# Fitting an antibody to a surface of mixed charge and grease

This site on polyribonucleotide nucleotidyltransferase poses a mixed chemical problem. A helix carries acidic side chains beside methionines and a phenylalanine, while a nearby strand presents arginines. A binder has to cover nonpolar surface while accommodating both kinds of charge.

Target sequence: MKLKTESIMNIVKTHGKVVLKMDRASGFFQLTITRVKTGYAVGEHPGGRIRRMTESDAYAMIDEMSMFIEKWG

Starting antibody Fv: VH: EVKLEESGGGLVQPGGSMKLSCVASRFLSYAPIINWVRQSPEKGLEWVAQINDFSNTIATHYAESVKGRFTISRDDSKSSVYLQMNNLRAEDTGIYYCTGISLKNWGQGTLVTVSA VL: DIVMTQAAPSVPVTPGESVSISCRSSKSFNNPKQTKGIYWFLQRPGQSPQLLIYRASNRESGVPDRFSGSGSGTAFTLRISRVEAEDVGVYYCMQTLEVPYTFGAGTKLELK

The predicted pose of the binder on its target:
Amino acid sequence: MKLKTESIMNIVKTHGKVVLKMDRASGFFQLTITRVKTGYAVGEHPGGRIRRMTESDAYAMIDEMSMFIEKWG
Amino acid sequence: EVKLEESGGGLVQPGGSMKLSCVASRFLSYAPIINWVRQSPEKGLEWVAQINDFSNTIATHYAESVKGRFTISRDDSKSSVYLQMNNLRAEDTGIYYCTGISLKNWGQGTLVTVSA
Amino acid sequence: DIVMTQAAPSVPVTPGESVSISCRSSKSFNNPKQTKGIYWFLQRPGQSPQLLIYRASNRESGVPDRFSGSGSGTAFTLRISRVEAEDVGVYYCMQTLEVPYTFGAGTKLELK
Repeated sequence: MKLKTESIMNIVKTHGKVVLKMDRASGFFQLTITRVKTGYAVGEHPGGRIRRMTESDAYAMIDEMSMFIEKWG
Repeated sequence: EVKLEESGGGLVQPGGSMKLSCVASRFLSYAPIINWVRQSPEKGLEWVAQINDFSNTIATHYAESVKGRFTISRDDSKSSVYLQMNNLRAEDTGIYYCTGISLKNWGQGTLVTVSA
Repeated sequence: DIVMTQAAPSVPVTPGESVSISCRSSKSFNNPKQTKGIYWFLQRPGQSPQLLIYRASNRESGVPDRFSGSGSGTAFTLRISRVEAEDVGVYYCMQTLEVPYTFGAGTKLELK
């Protein structure tokens, strides 16, 4: 669990971006996390919404969503 | 670890109103879906309401037993979700919890007692 | 609405026994994706619900491996091998396939 979250955040820190492919009972969706000047930007697909968050908030979000994340890169 | 804290419960007469709060550190950042769940000895656990902020659409959903009387809302600047409860009935008595999309983090609950 | 039925309101158990708790749904969960909507909780006396099994068969972090979940279609089972005294409490199943989300009525695990 924590190793998965650390792996995902390491990709964002190193490469500036990660795409998370999610699987829930009601369908697939995708999150994109991008490193930005003041923290992180999280984009939702479908819908296109972008949220800004701190590093600690990004860790918490990934951990909350962890059970739904099937693939990332 | 995420911590959720419910508050605002207490004693209220039938027909009265009450507003519950759910505060979470880092709530704004990761909690596109928050549920209210209540518990009573008579009915056990009962899902009450959800605010769903995925896909750039804010959607609210309610159990039929509370529809029209309860309103769920969020205030991201306060890291909070609220449950406004109007026209309260004895059957609304219970412990009210908030929990996120993963259903793994629950607060301690806040007791609502509706009694004459 | 999907009704979740836990037919046994209580199950008496001796420590060391293995037990199963059943949950049936009024709607068939027709594929593995839909069964990912099934969750199991333990509520110990005086405590908030604790997630045990998420998405039908996955143990939450910190849950002992003597707990396991299985099932498909309309029938779901929580198995507890080698029950310990701290396992007493009420077990709930829950569906999240569609709103309104619904719980079973609970099954109380009691020491004999």

Binder residues carry HC (heavy chain) or LC (light chain), and residues without a prefix are the target's. Numbering is sequential along each chain. All structures and binding outcomes here are computed, not measured.

## 1. What does LC K33D + G37W + Y54L do?

It is predicted to weaken binding relative to the start. LC W37 gains contact with D23, M67 and F68, but LC L54 nearly loses M67, LC D33 leaves G27, and the pose shifts. No single substitution can take the blame.

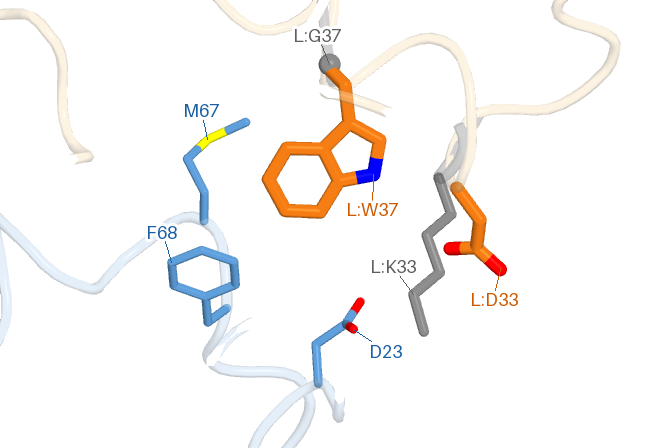
LC K33D + G37W near D23, M67 and F68, with the old binder overlaid on the new pose (old side chains gray, new orange, target blue). Here and below, any dashes link polar atoms that lie close in one sampled model; the text follows the consensus of the predictions, so the two can differ.

## 2. How does HC L28G + S55G with LC K33N fare?

The combination is predicted to be harmless but no help, so the start remains the running best. HC G55 loses a hydrogen bond to P46 but keeps the backbone bond to E44, which needs no side chain. LC N33 only grazes the target, and HC position 28 has no steady contact either way.

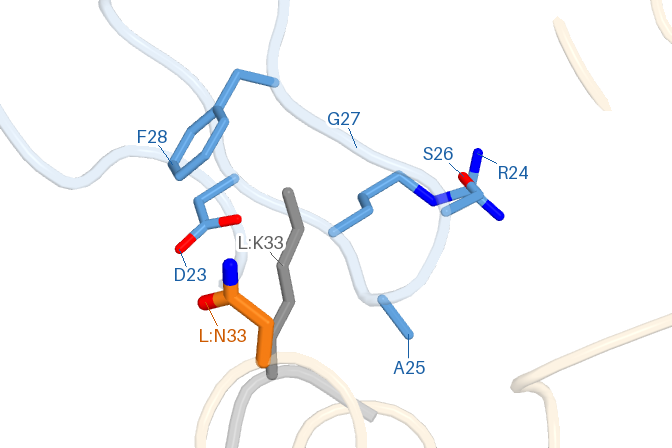
LC K33N beside the target stretch from D23 to F28.

## 3. What about HC D53E + S102K with LC Y39F?

Predicted binding weakens greatly. The original residues supply salt bridges to R49 and R51, hydrogen bonds to E64 and contact with M67. The new design cannot be placed reliably, so contacts cannot identify the cause.

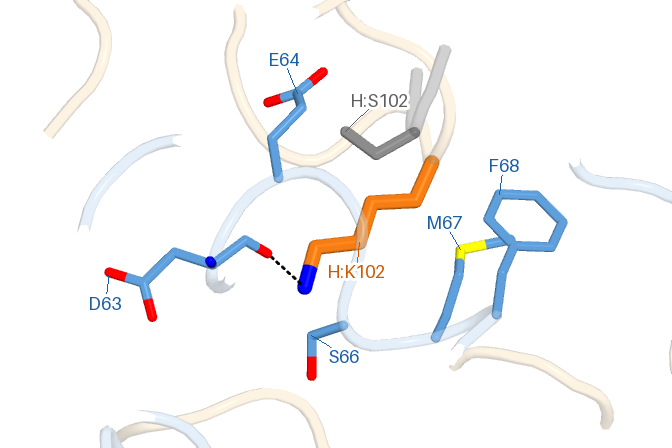
HC S102K with D63, E64 and M67.

## 4. Does HC Y30F make a difference?

Binding is predicted to stay about the same, and the substitution is not kept. Without its hydroxyl, this CDR-H1 ring still meets M61 and also reaches L31, E44 and R51. Broader contact need not mean a better design.

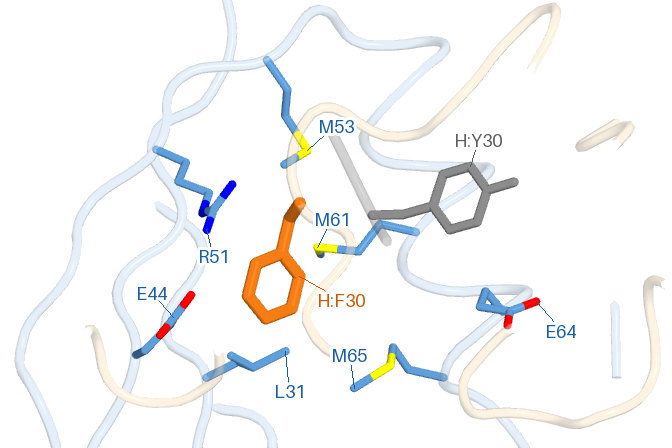
HC Y30F among L31, E44, R51 and M61.

## 5. What follows from LC E98Q?

It is predicted to be harmless, with no gain to carry forward. Neither side chain at this CDR-L3 position steadily touches the target, which probably explains why removing the charge matters little.

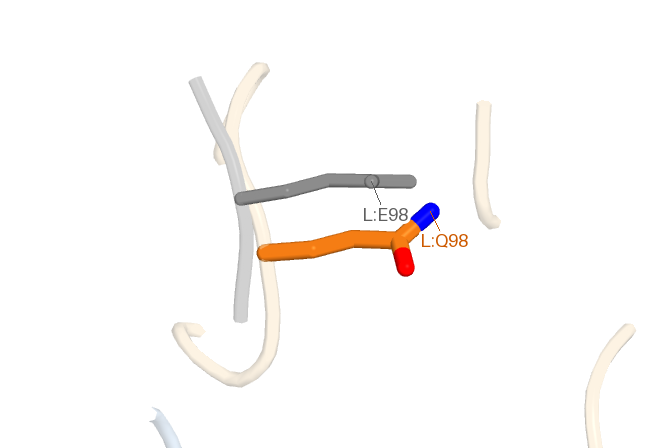
LC E98Q, with no target residue close enough to draw.

## 6. How does HC K104H affect binding?

This substitution is predicted to be very harmful. The CDR-H3 lysine forms a salt bridge with D63 and a hydrogen bond to its backbone. Histidine, shorter and mostly uncharged, merely brushes the area, suggesting that reach and charge matter here.

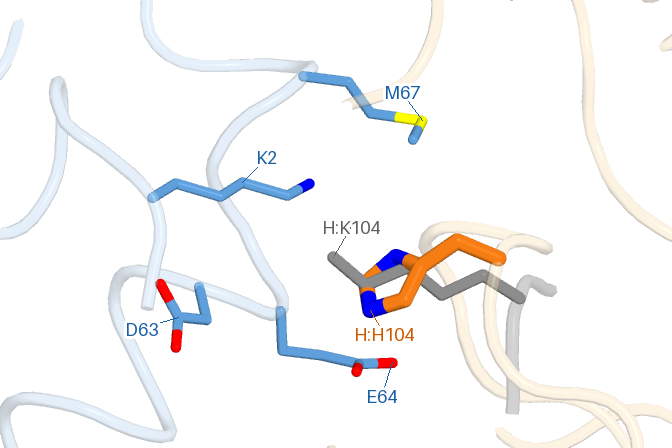
HC K104H near K2, D63, E64 and M67.

## 7. What happens with HC I101V + S102Y + K104A?

The trio is predicted to weaken binding sharply, and no dependable pose emerges. These CDR-H3 positions originally grip the helix from D63 to F68. Alanine cannot make the D63 salt bridge, a plausible contributor given design 6, though the other substitutions may also hurt.

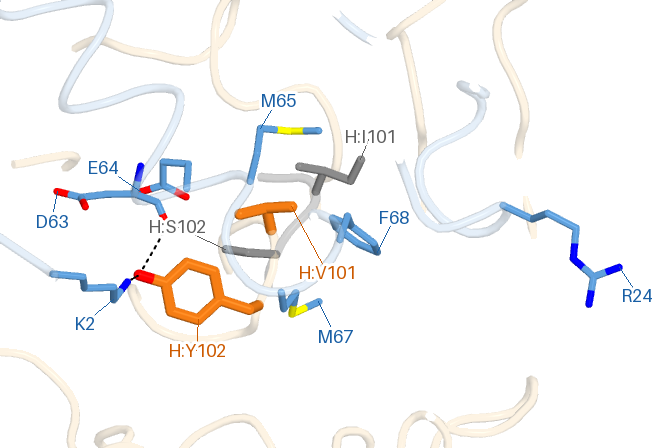
HC I101V + S102Y with E64, M65, M67 and F68.

## 8. What does HC I33M + D53N with LC Y101W do?

It is predicted to strengthen binding and becomes the running best. In CDR-H2, HC N53 hydrogen-bonds to R49 but gives up the salt bridges to R49 and R51. Neither HC M33 in CDR-H1 nor LC W101 in CDR-L3 makes steady target contact.

Elsewhere, HC F54 moves from F29 to S26 and G27, but it does that in design 1 too. The contacts do not explain the gain.

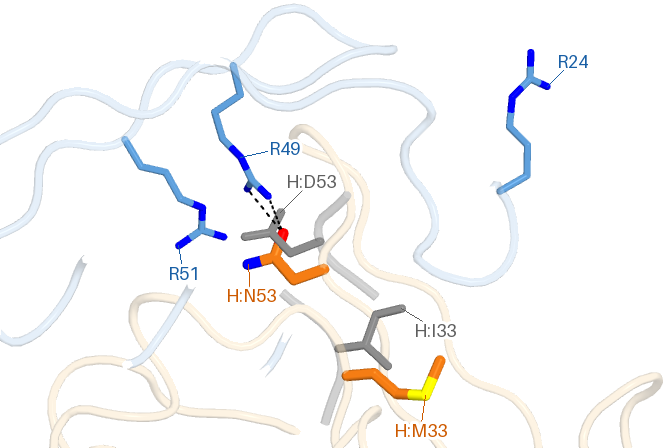
HC I33M + D53N with R24, R49 and R51.

## 9. What if HC N53D restores the aspartate?

The reversal is predicted to be helpful, giving a new running best. The backbone bond to R49 persists, and the side-chain hydrogen bond becomes a salt bridge. A carboxylate apparently suits this arginine better than a neutral amide does. Design 8's gain therefore probably comes from HC I33M, LC Y101W or both, and both stay.

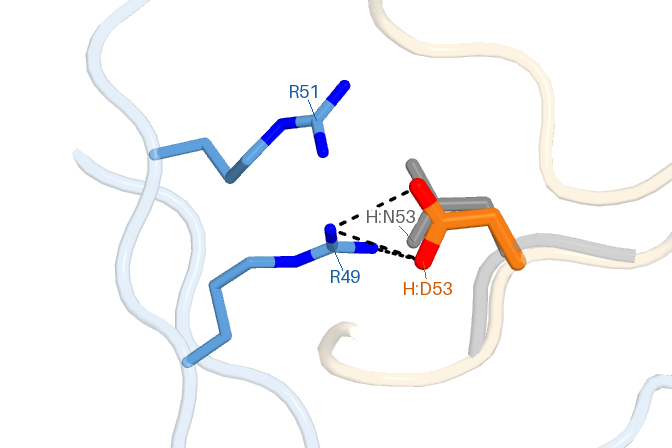
HC N53D beside R49 and R51.

## 10. How does HC N56Q fare?

Binding is predicted to weaken greatly. The CDR-H2 asparagine lies against R49 and hydrogen-bonds to it, whereas glutamine rests on G47. The pose shifts, and HC D53 loses its backbone bond to R49. The amide is unchanged, so the extra methylene seems to spoil a close fit.

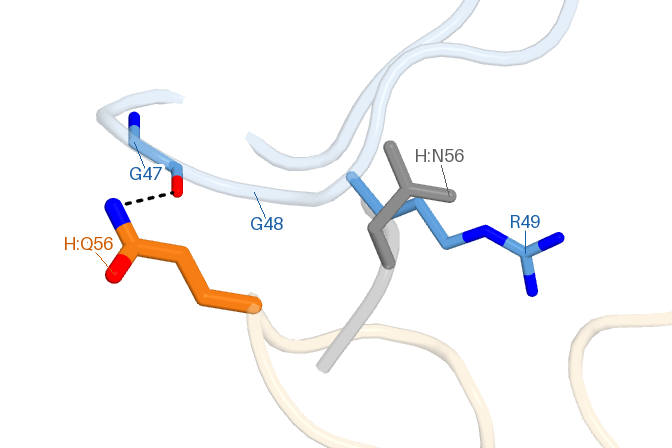
HC N56Q near G47, G48 and R49, with the old binder overlaid on the new pose.

## 11. What does HC S102K do alone?

It is predicted to be very harmful. Lysine might look attractive beside an acidic helix, but it forms no salt bridge and trades serine's hydrogen bonds with E64 for a bond to the D63 backbone. HC S55 also loses its bonds to E44. Serine's compact geometry appears to matter more than added charge.

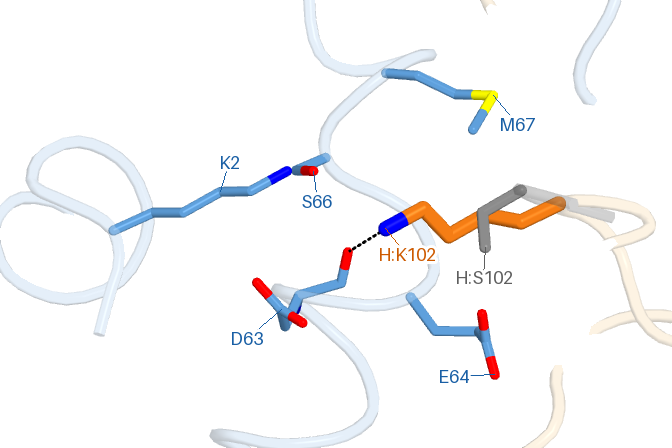
HC S102K beside D63, E64 and M67.

## 12. What is the effect of LC Y54R?

Predicted binding is much weaker. This framework position still touches M67, but HC S102 no longer does, and HC S55 loses a hydrogen bond to E44. An aromatic ring is probably a better partner for methionine than a flexible, charged arginine.

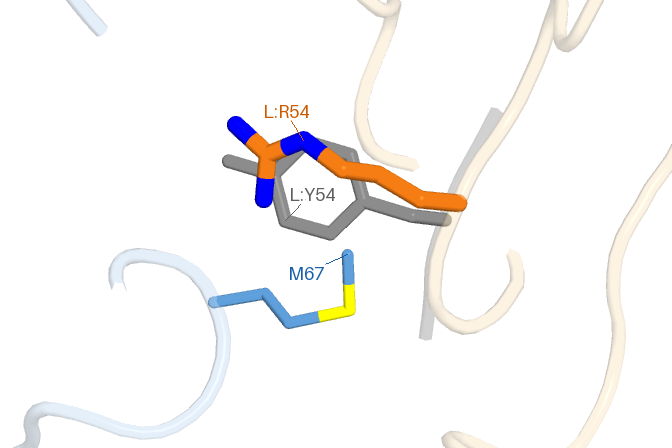
LC Y54R next to M67.

## 13. What about HC G100L + I101F with LC R55Y?

Together they are predicted to weaken binding severely. In CDR-H3, HC L100 settles against E64, while HC F101 keeps S26 and F68 but swaps its packing against E64 for A25. In CDR-L2, LC Y55 retains M67 and F68 but loses the D23 salt bridge, although LC K36 gains one there. Added bulk or lost charge could be responsible.

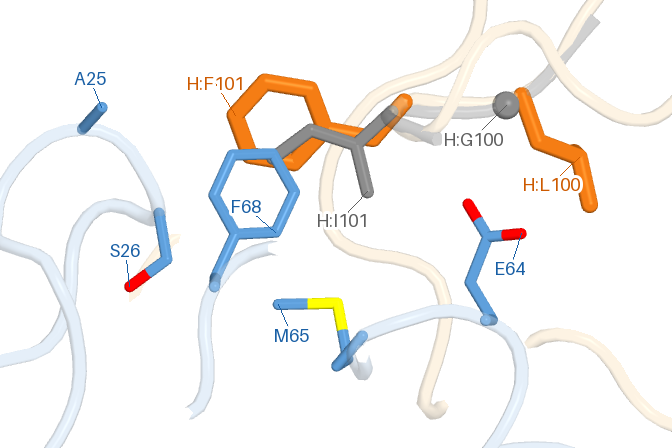
HC G100L + I101F among A25, S26, E64 and F68.

## 14. How does HC Y30F behave in this background?

Again it is predicted to be harmless, and again it is not kept. The ring leaves M53 and D57 for F28, L31, E44, M61 and M65, while HC D53 loses its backbone bond to R49. Gains and losses may cancel.

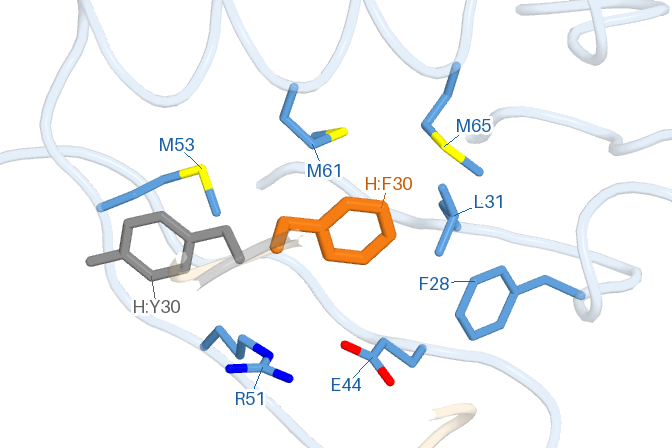
HC Y30F among F28, L31, M53, M61 and M65.

## 15. What comes of HC F27I + S55G with LC Y54R?

The set is predicted to be very harmful. HC I27 in CDR-H1 loses contact with E64, and HC G55 loses the bonds to E44 and P46. LC R54 still touches M67, but design 12 suggests that this substitution could cause a large drop by itself.

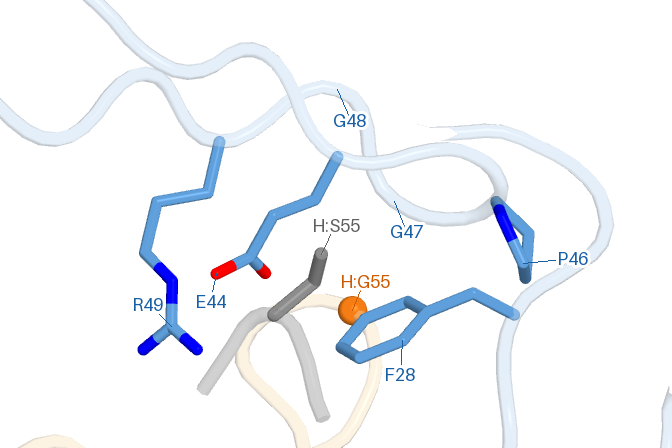
HC S55G near E44, P46 and G47.

## What this target wants

The best overall is design 9, which carries HC I33M and LC Y101W and is predicted to bind far better than the start, with a confidently modelled interface.

Final sequence: VH: EVKLEESGGGLVQPGGSMKLSCVASRFLSYAPMINWVRQSPEKGLEWVAQINDFSNTIATHYAESVKGRFTISRDDSKSSVYLQMNNLRAEDTGIYYCTGISLKNWGQGTLVTVSA VL: DIVMTQAAPSVPVTPGESVSISCRSSKSFNNPKQTKGIYWFLQRPGQSPQLLIYRASNRESGVPDRFSGSGSGTAFTLRISRVEAEDVGVYYCMQTLEVPWTFGAGTKLELK

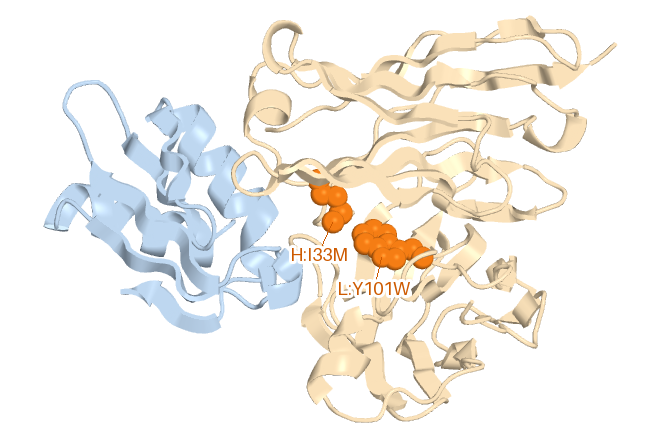
The whole final complex, target pale blue and binder pale orange, with HC I33M and LC Y101W as orange spheres.

Along the helix, the predictions favor a long cation at HC K104 for D63, a small hydroxyl side chain at HC S102 for E64, and nonpolar HC I101 against F68. LC Y39 and LC Y54 offer aromatic rings to M67, while LC R55 lies against M67 and F68 and pairs with D23.

Along the strand, they favor acidic HC D53 and the short amide of HC N56 at R49. Nearby, HC S55 hydrogen-bonds to E44, and aromatic HC F54 covers S26 to F28. HC M33 and LC W101 are favored as a pair, perhaps because they shape the binding loops indirectly.

The predictions tolerate phenylalanine at HC position 30 and glutamine at LC position 98. They argue against lengthening HC N56, putting lysine at HC S102, replacing HC K104 with histidine, or exchanging the LC Y54 ring for arginine.